# Fitting a helical minibinder to an Actinomycetota protein

The target is a pyridoxamine 5'-phosphate oxidase N-terminal domain-containing protein from Actinomycetota, possibly shown as a single domain.

Target sequence: MTNMPPARSAGQRKSDVLERLEKDQDAWVSTADRDGGPLLAPLSFVWHDGTLVMCTRATNRTARNLAANGEARIALGHTRDVILIDADAETVAGADLPAAAADAFAAKLAWDPRGRDAWVYLRFRPRRLLAWREENELEGRELMKDGAWRV

Starting 88-residue minibinder: SVADDLKDFVKQLKELAEKLKKAKTPAEREHIKRSLKMIRHQYVQFLDDSSDDSEAILSKGGSEEAKIVRYLMSVIKALFKFLFSLLS

This is the structural model for those sequences.
Amino acid sequence: MTNMPPARSAGQRKSDVLERLEKDQDAWVSTADRDGGPLLAPLSFVWHDGTLVMCTRATNRTARNLAANGEARIALGHTRDVILIDADAETVAGADLPAAAADAFAAKLAWDPRGRDAWVYLRFRPRRLLAWREENELEGRELMKDGAWRV
Amino acid sequence: SVADDLKDFVKQLKELAEKLKKAKTPAEREHIKRSLKMIRHQYVQFLDDSSDDSEAILSKGGSEEAKIVRYLMSVIKALFKFLFSLLS
Repeated sequence: MTNMPPARSAGQRKSDVLERLEKDQDAWVSTADRDGGPLLAPLSFVWHDGTLVMCTRATNRTARNLAANGEARIALGHTRDVILIDADAETVAGADLPAAAADAFAAKLAWDPRGRDAWVYLRFRPRRLLAWREENELEGRELMKDGAWRV
Repeated sequence: SVADDLKDFVKQLKELAEKLKKAKTPAEREHIKRSLKMIRHQYVQFLDDSSDDSEAILSKGGSEEAKIVRYLMSVIKALFKFLFSLLS
């Protein structure tokens, strides 16, 4: 029997997304080089103040792609419980990231990149967020547009 | 350089090993496991990102740089294996 569960309300989808942002350690991050060459990489993150804060080595291809094009797409979880985020990204030196965000990252990941010159933060500001599970959730899947929650 | 980046990974893994020696609770061990997984993701991405540079260095087989790079990569692999086995 493969009956679909009832579609979640928009409010329930937002609650589920926020719960995953709190609990999940890693997300898939898609970036592109200046020629449009795609890259997909897993990065650890913390959800803080409406942004995803990640850390990578400054010379990592993700960081280099974002320096050339500050756009990323982020996926959480698995393909049967879709969460996709279009985000603007910036590279932030450890001294320049607000202390509360840096503390949240260190607390969640048990590792602190501040004071490590080879490492930089990446801060992603969501502009659009899609969330759905089965075909009965395709309508209403856009929970965030133009940087604002629709729910 | 490739060698300098590899030395930093060794440093990070040694720091995690020291934390593991001091860990007394399952929560502390879970925190170290999170850090280790994050460092592993970064290392794999570093390997992929630097593959052309590393191949160029290693193609000079007997050079001191090639020997250092090979050694550091083997140490990192051993440290990951050791730390994950202790945390499993």

The site spans target strands carrying Pro42, Ser44, Arg57 and Trp119, a helix end and loop from Lys108 to Trp111, and a loop leading into a helix from Thr59 to Thr62. The binder faces it with helices 1 and 2. All complexes here are computed models, so every binding outcome is a prediction rather than a measurement.

Each trial alters the best design so far, called the incumbent.

## Helix 2 beside the target's Ala110 loop

Trial 1. What does S35I, placing a branched hydrocarbon on helix 2, do?

Result: The modelled interaction gets much weaker. Binder Ser35 hydrogen-bonds to the target backbone at Leu109 and Ala110 and rests against Trp111. Isoleucine lacks the hydroxyl for those bonds, a plausible cause, although the variant cannot be placed reliably on the target. The starting design stays.

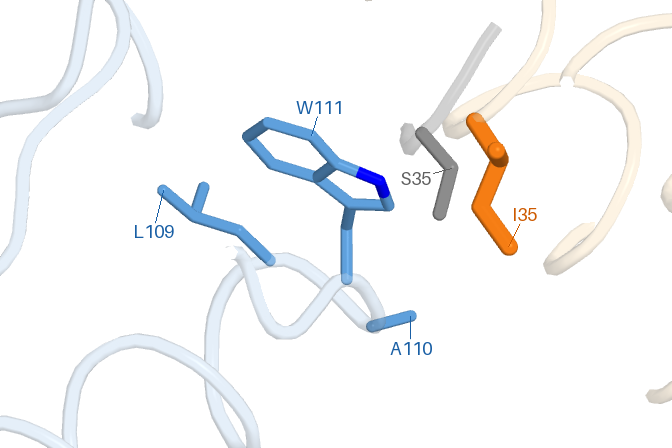
S35I near target Leu109, Ala110 and Trp111, with the old side chain gray, the new one orange and target residues blue. The close-ups each come from a single predicted structure, whose polar contacts are dashed; the discussion ignores those that don't recur across predictions.

Trial 2. How does a short, charged side chain fare there, in S35D?

Result: Again the predicted interaction is much weaker, and Ser35 stays. No dependable bound structure emerges. Aspartate's carboxylate cannot donate a hydrogen bond as serine does, and its charge may be costly to bury beside target Trp111.

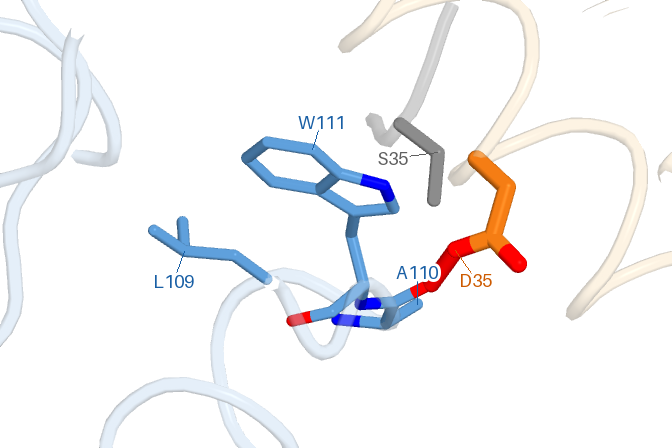
S35D beside target Leu109, Ala110 and Trp111.

Trial 3. What follows from adding a methyl group with S35T?

Result: The modelled interaction gets much stronger, making this the incumbent. Binder Thr35 keeps the bond to target Ala110's backbone but loses serine's contacts with Leu109 and Trp111, while binder Ile39 loses contact with target Trp111 and Trp119. These losses do not explain the gain. Taken together, the variants suggest that this spot needs a small hydroxyl-bearing residue.

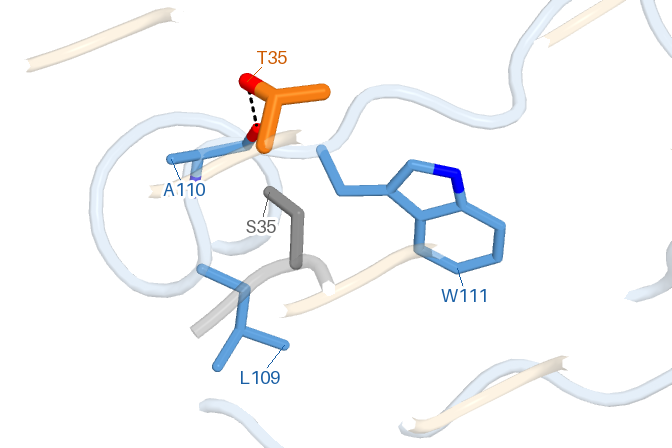
S35T with target Leu109, Ala110 and Trp111.

## Helix 1 near target Arg57 and Trp119

Trial 4. On helix 1, what happens when D8N removes a charge but keeps the shape?

Result: A large weakening is predicted, so Asp8 stays. Binder Asp8 hydrogen-bonds to target Trp119, whereas Asn8 only grazes Ala118. Binder Gln12 also gives up target Trp111 and Arg116. New packing, of binder Gln12 on target Trp119 and binder Met38 on target Phe105, apparently cannot compensate.

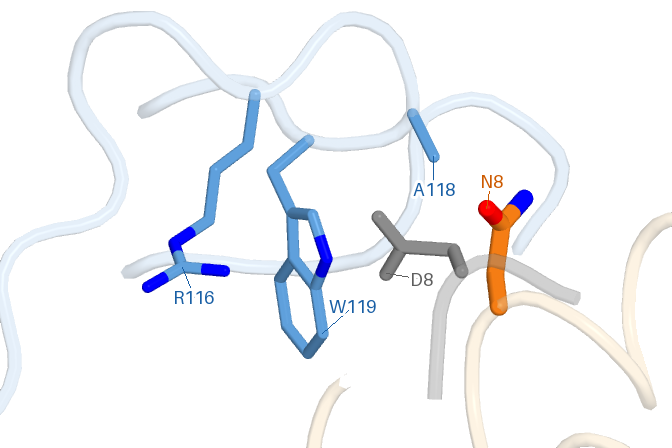
D8N near target Arg116, Ala118 and Trp119.

Trial 5. What about a longer amide, D8Q?

Result: The modelled interaction becomes much weaker, and the substitution is dropped. Binder Gln8 hydrogen-bonds to target Arg57 instead of Trp119, and binder Gln12 again loses target Trp111 and Arg116. A neutral amide seems a poor replacement for a carboxylate near these arginines.

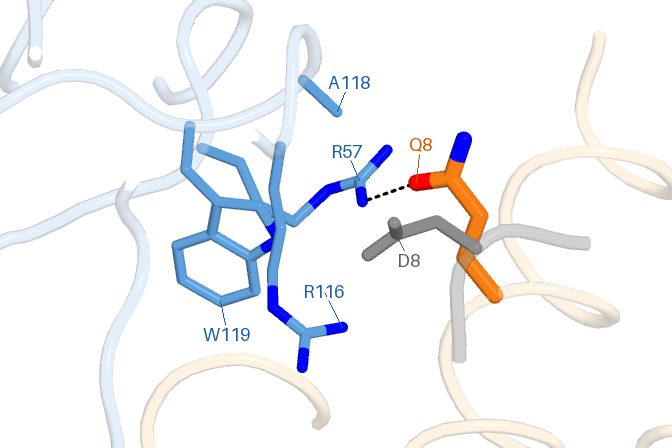
D8Q among target Arg57, Arg116, Ala118 and Trp119.

Trial 6. How does D8A/F9M, changing neighbours on helix 1, compare?

Result: The incumbent stands, as the computed interaction gets much weaker. Binder Ala8 loses the bond to target Trp119 and merely brushes Arg57. Binder Met9 lies against Arg57, where Phe9 lay against Trp119. Binder Gln12 loses its hydrogen bond to target Trp111 and its Arg116 contact, though other contacts form. Losing Asp8 is a likely cause, but the pair does not separate the effects.

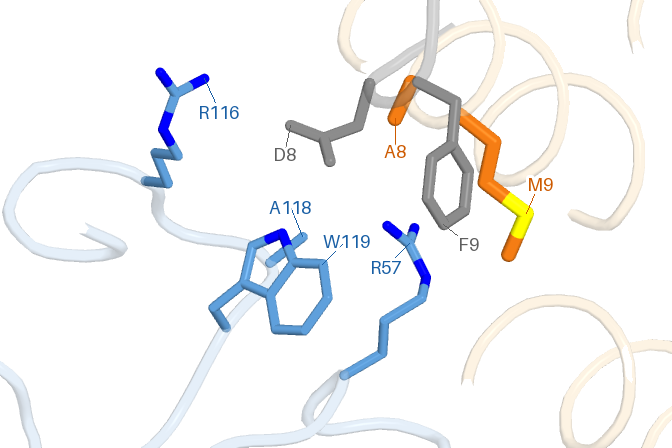
D8A/F9M with target Arg57, Arg116, Ala118 and Trp119.

## Helix 2 over the target's strands

Trial 7. What does Q45V, a smaller, nonpolar residue on helix 2, do?

Result: The modelled interaction gets stronger, and Val45 is carried forward. Binder Gln45 packs against target Pro42 and hydrogen-bonds to its backbone, while valine makes only light contact with Pro42 and Asn60. The contacts alone leave the gain unexplained. Perhaps glutamine's bond does not repay the cost of stripping water from its amide.

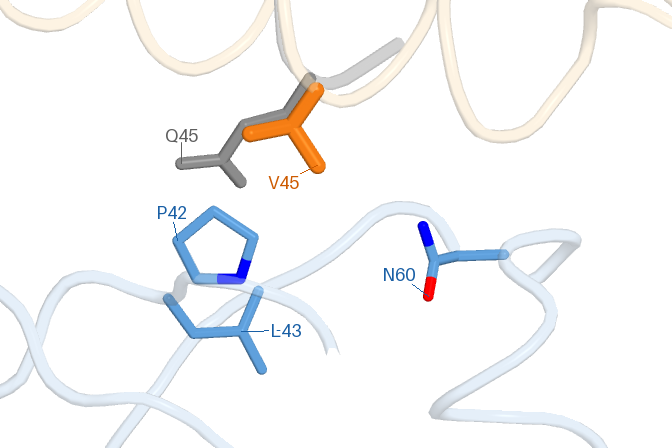
Q45V beside target Pro42, Leu43 and Asn60.

Trial 8. One turn earlier, what is the effect of Q42H?

Result: Predicted strength is about the same, so Gln42 stays. Both binder side chains lie against target Trp111 and Trp119, suggesting that a flat imidazole can stand in for the amide. Binder Asp5 loses its hydrogen bond to target Thr59 with little apparent consequence.

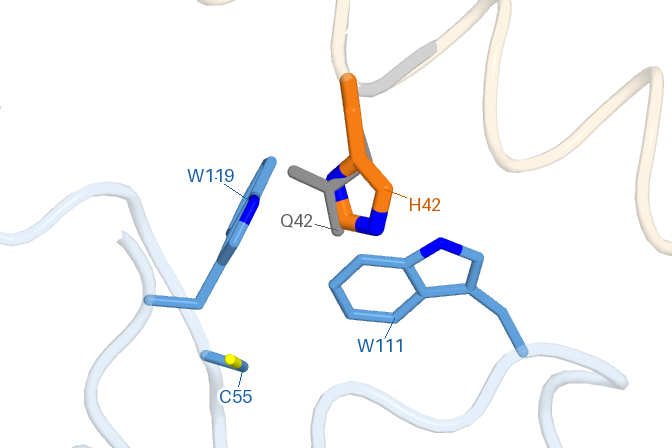
Q42H near target Cys55, Trp111 and Trp119.

Trial 9. And a long, positively charged residue there, Q42R?

Result: The modelled interaction weakens sharply, and the incumbent is kept. The variant has no trustworthy placement on the target. Arginine may be too long, or too costly to bury, in the space that binder Gln42 occupies beside target Trp111 and Trp119.

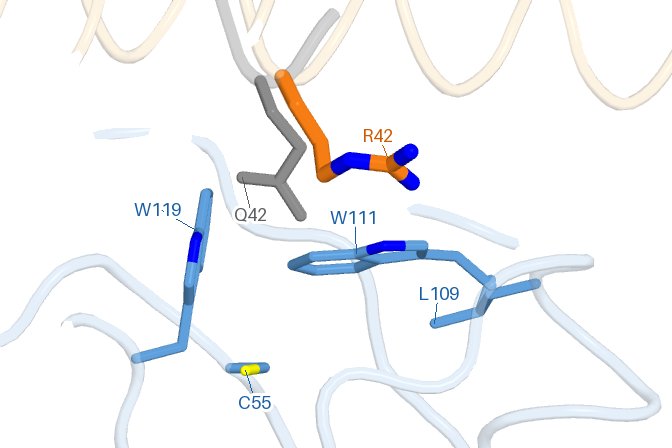
Q42R with target Cys55, Leu109, Trp111 and Trp119.

## Both helices around the target's tryptophans

Trial 10. What comes of D8Y/H31N, with a substitution on each helix?

Result: A much weaker interaction is predicted, and neither is kept. In this incumbent, binder Asp8 forms a salt bridge with target Arg57 and a hydrogen bond to Trp119. Tyr8 trades both for packing on Ala118. Binder Asn31 scarcely reaches target Ala110, on which His31 rests. Either change could contribute, although every variant lacking Asp8 has fared poorly.

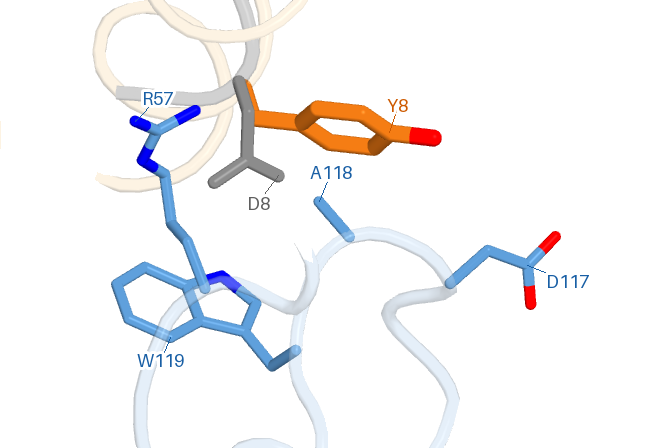
D8Y beside target Arg57, Asp117, Ala118 and Trp119.

Trial 11. How does shortening a helix 2 side chain with M38S play out?

Result: The modelled interaction holds roughly steady, and Met38 remains. Binder Met38 touches target Ser44, Leu109 and Trp111. Serine keeps the Trp111 contact and hydrogen-bonds to Leu109's backbone. Binder Arg34 and His41 gain bonds to the target backbone at Ala107 and Pro42, respectively, so polar contacts may offset the lost packing.

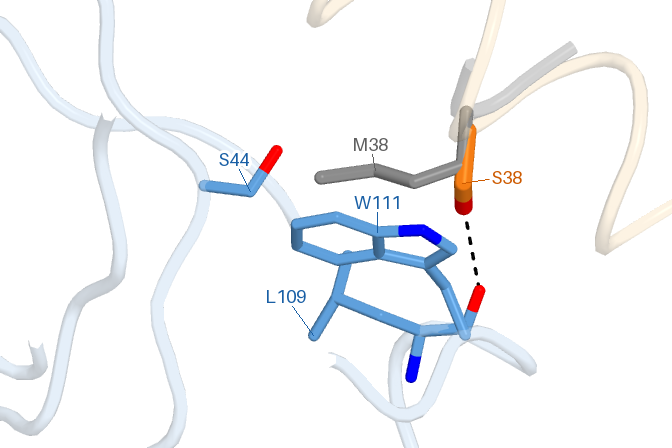
M38S near target Ser44, Leu109 and Trp111.

Trial 12. What happens when Q12I exchanges an amide for a hydrocarbon on helix 1?

Result: The predicted interaction strengthens, giving a new incumbent. Binder Gln12 hydrogen-bonds to target Trp111 and leans on Arg116, whereas Ile12 packs against both Trp111 and Trp119. Covering these aromatic rings with a nonpolar side chain probably helps. Elsewhere, binder Asp8, Ile39 and His41 gain contacts with target Arg57, Trp111 and Pro42, respectively, while binder Gln42 loses Trp111.

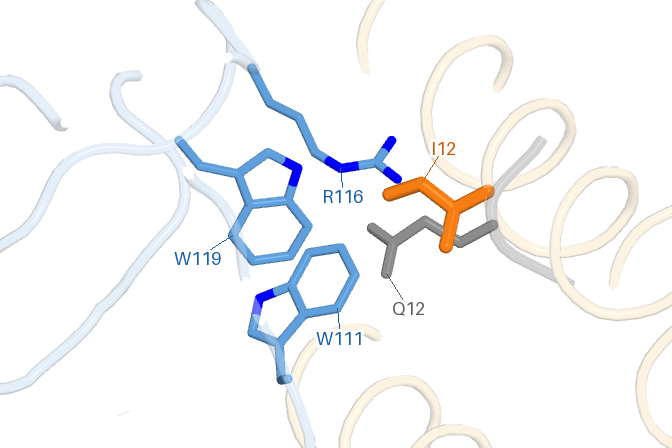
Q12I with target Trp111, Arg116 and Trp119.

Trial 13. With Ile12 in place, what does Q42H do?

Result: Little changes in the modelled interaction, so Gln42 is retained. Histidine replaces glutamine's bond to the backbone of target Cys55 with packing on that residue, and it keeps the Trp119 contact. The exchange appears even.

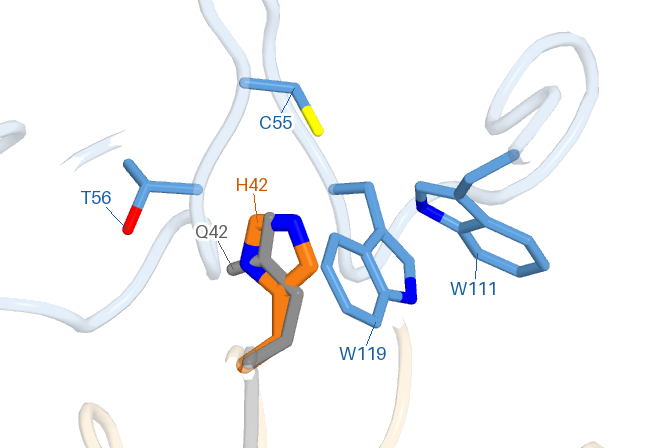
Q42H among target Cys55, Thr56, Trp111 and Trp119.

Trial 14. How does F9Q, replacing an aromatic ring on helix 1, fare?

Result: Computed strength stays about level, and Phe9 remains. Binder Phe9 lies against target Arg57 and Trp119, while Gln9 hydrogen-bonds to Arg57 and binder Asp8 gains contact with target Ala118. The ring seems dispensable here, which fits the suspicion that D8A drives the loss in trial 6.

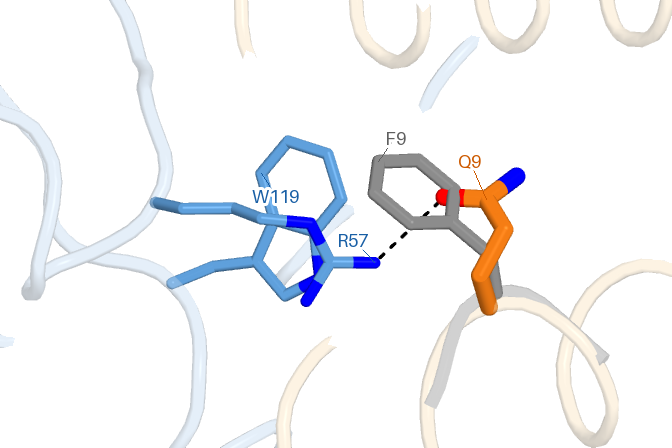
F9Q beside target Arg57 and Trp119.

## Helix 2 from the target's Thr59 loop to Ser44

Trial 15. What does D49E/S50R, lengthening adjacent side chains late in helix 2, do?

Result: The modelled interaction gets stronger, and both join the incumbent. Binder Glu49 gives up aspartate's salt bridge and packing with target Arg61, but keeps the bond to its backbone and the Asn60 contact. It also reaches target Thr62, hydrogen-bonding to both backbone and side chain. Binder Arg50 packs against and hydrogen-bonds to target Thr59, where Ser50 has no lasting partner. A carboxylate suits the exposed backbone NH groups at the start of a helix, but either substitution could supply the gain.

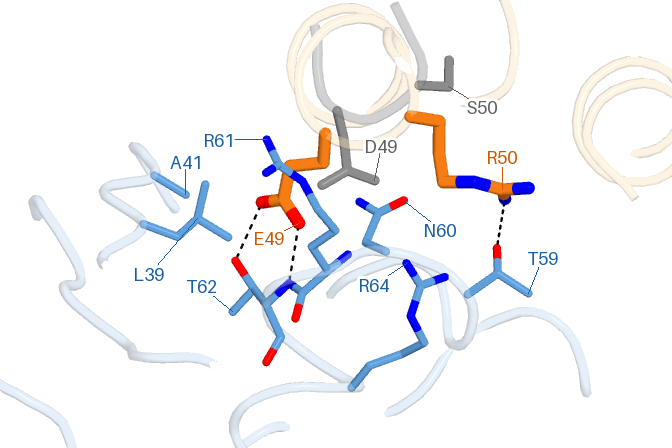
D49E/S50R near target Thr59, Asn60, Arg61 and Thr62.

Trial 16. What is the effect of a flexible side chain one turn earlier, F46M?

Result: The predicted interaction is essentially unchanged, so Phe46 stays. Binder Met46 preserves phenylalanine's packing against target Arg57 and adds Asn60, suggesting that either nonpolar side chain can cover this surface.

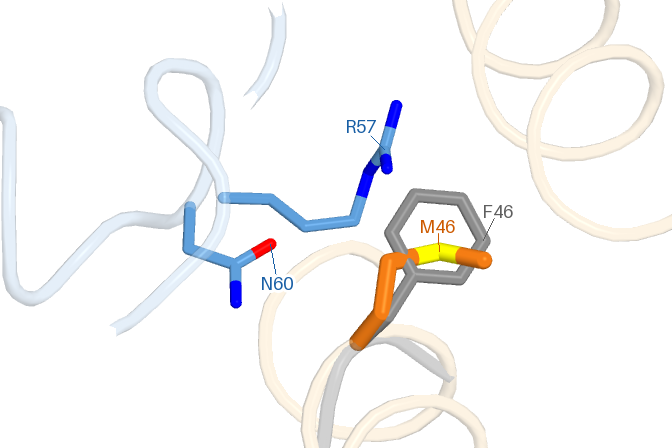
F46M with target Arg57 and Asn60.

Trial 17. Farther along helix 2, what does removing a charge with D53Q do?

Result: Modelled strength is about the same, and the incumbent stands. Neither binder Asp53 nor Gln53 contacts the target consistently, which probably explains the indifference.

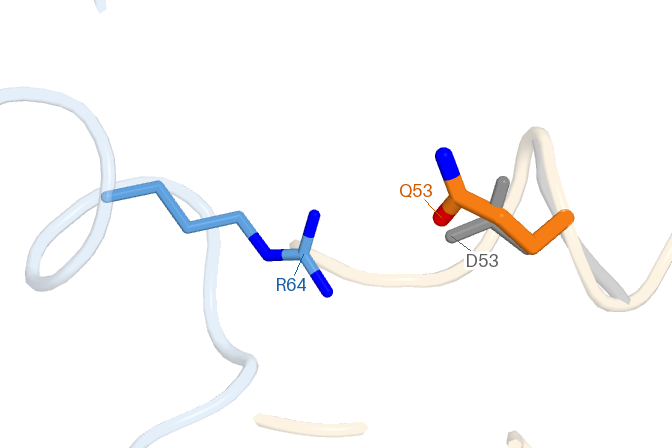
D53Q shown with target Arg64.

Trial 18. Back along helix 2, how does M38Q, polar but similar in length, compare?

Result: The modelled interaction is neither clearly stronger nor weaker, and Met38 stays. Binder Gln38 keeps the contact with target Trp111, loses Leu109 and hydrogen-bonds to Ser44 instead of packing on it. As with serine, a polar bond may balance lost packing.

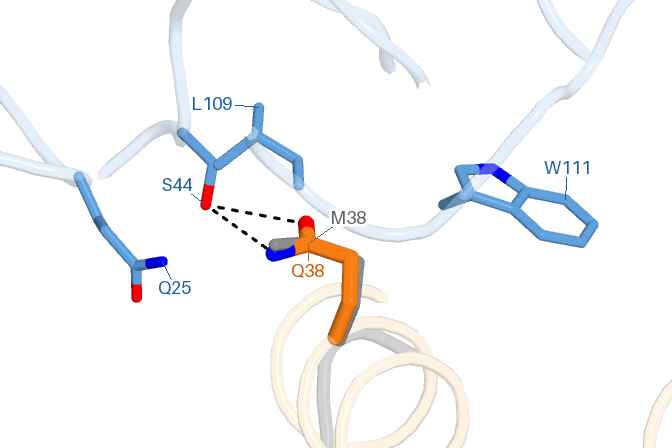
M38Q near target Gln25, Ser44, Leu109 and Trp111.

## The whole interface

The best design carries Q12I/S35T/Q45V/D49E/S50R. Its interface is modelled with confidence, and its predicted interaction is much stronger than that of the starting design.

Final sequence: SVADDLKDFVKILKELAEKLKKAKTPAEREHIKRTLKMIRHQYVVFLDERSDDSEAILSKGGSEEAKIVRYLMSVIKALFKFLFSLLS

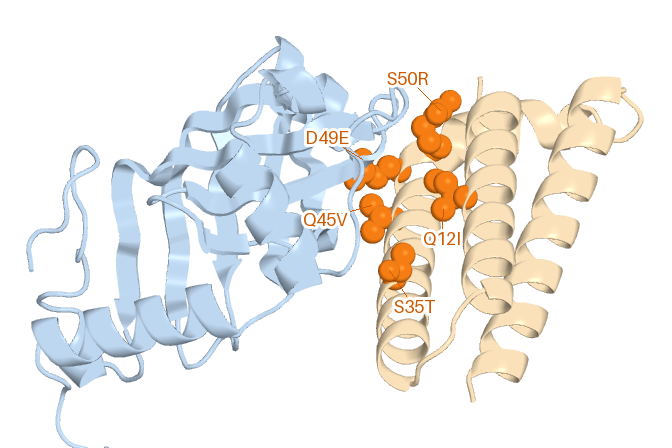
The final complex, with the target pale blue, the binder pale orange and side chains that differ from the start as orange spheres.

On binder helix 1, the predictions favor aspartate at position 8, facing target Arg57 and Trp119, and nonpolar isoleucine at 12, against Trp111 and Trp119.

On helix 2, they favor a small hydroxyl-bearing residue at 35, preferably threonine, bonded to the backbone of target Ala110. Glutamine or histidine suits position 42 beside target Trp119, and compact valine suits 45 over Pro42. Glutamate at 49 and arginine at 50 are favored as a pair, reaching target Thr59 to Thr62. Binder positions 9, 38, 46 and 53 tolerate the single substitutions tried.

The predictions argue against replacing binder Asp8 with a neutral residue, putting isoleucine or aspartate at 35, or introducing arginine at 42.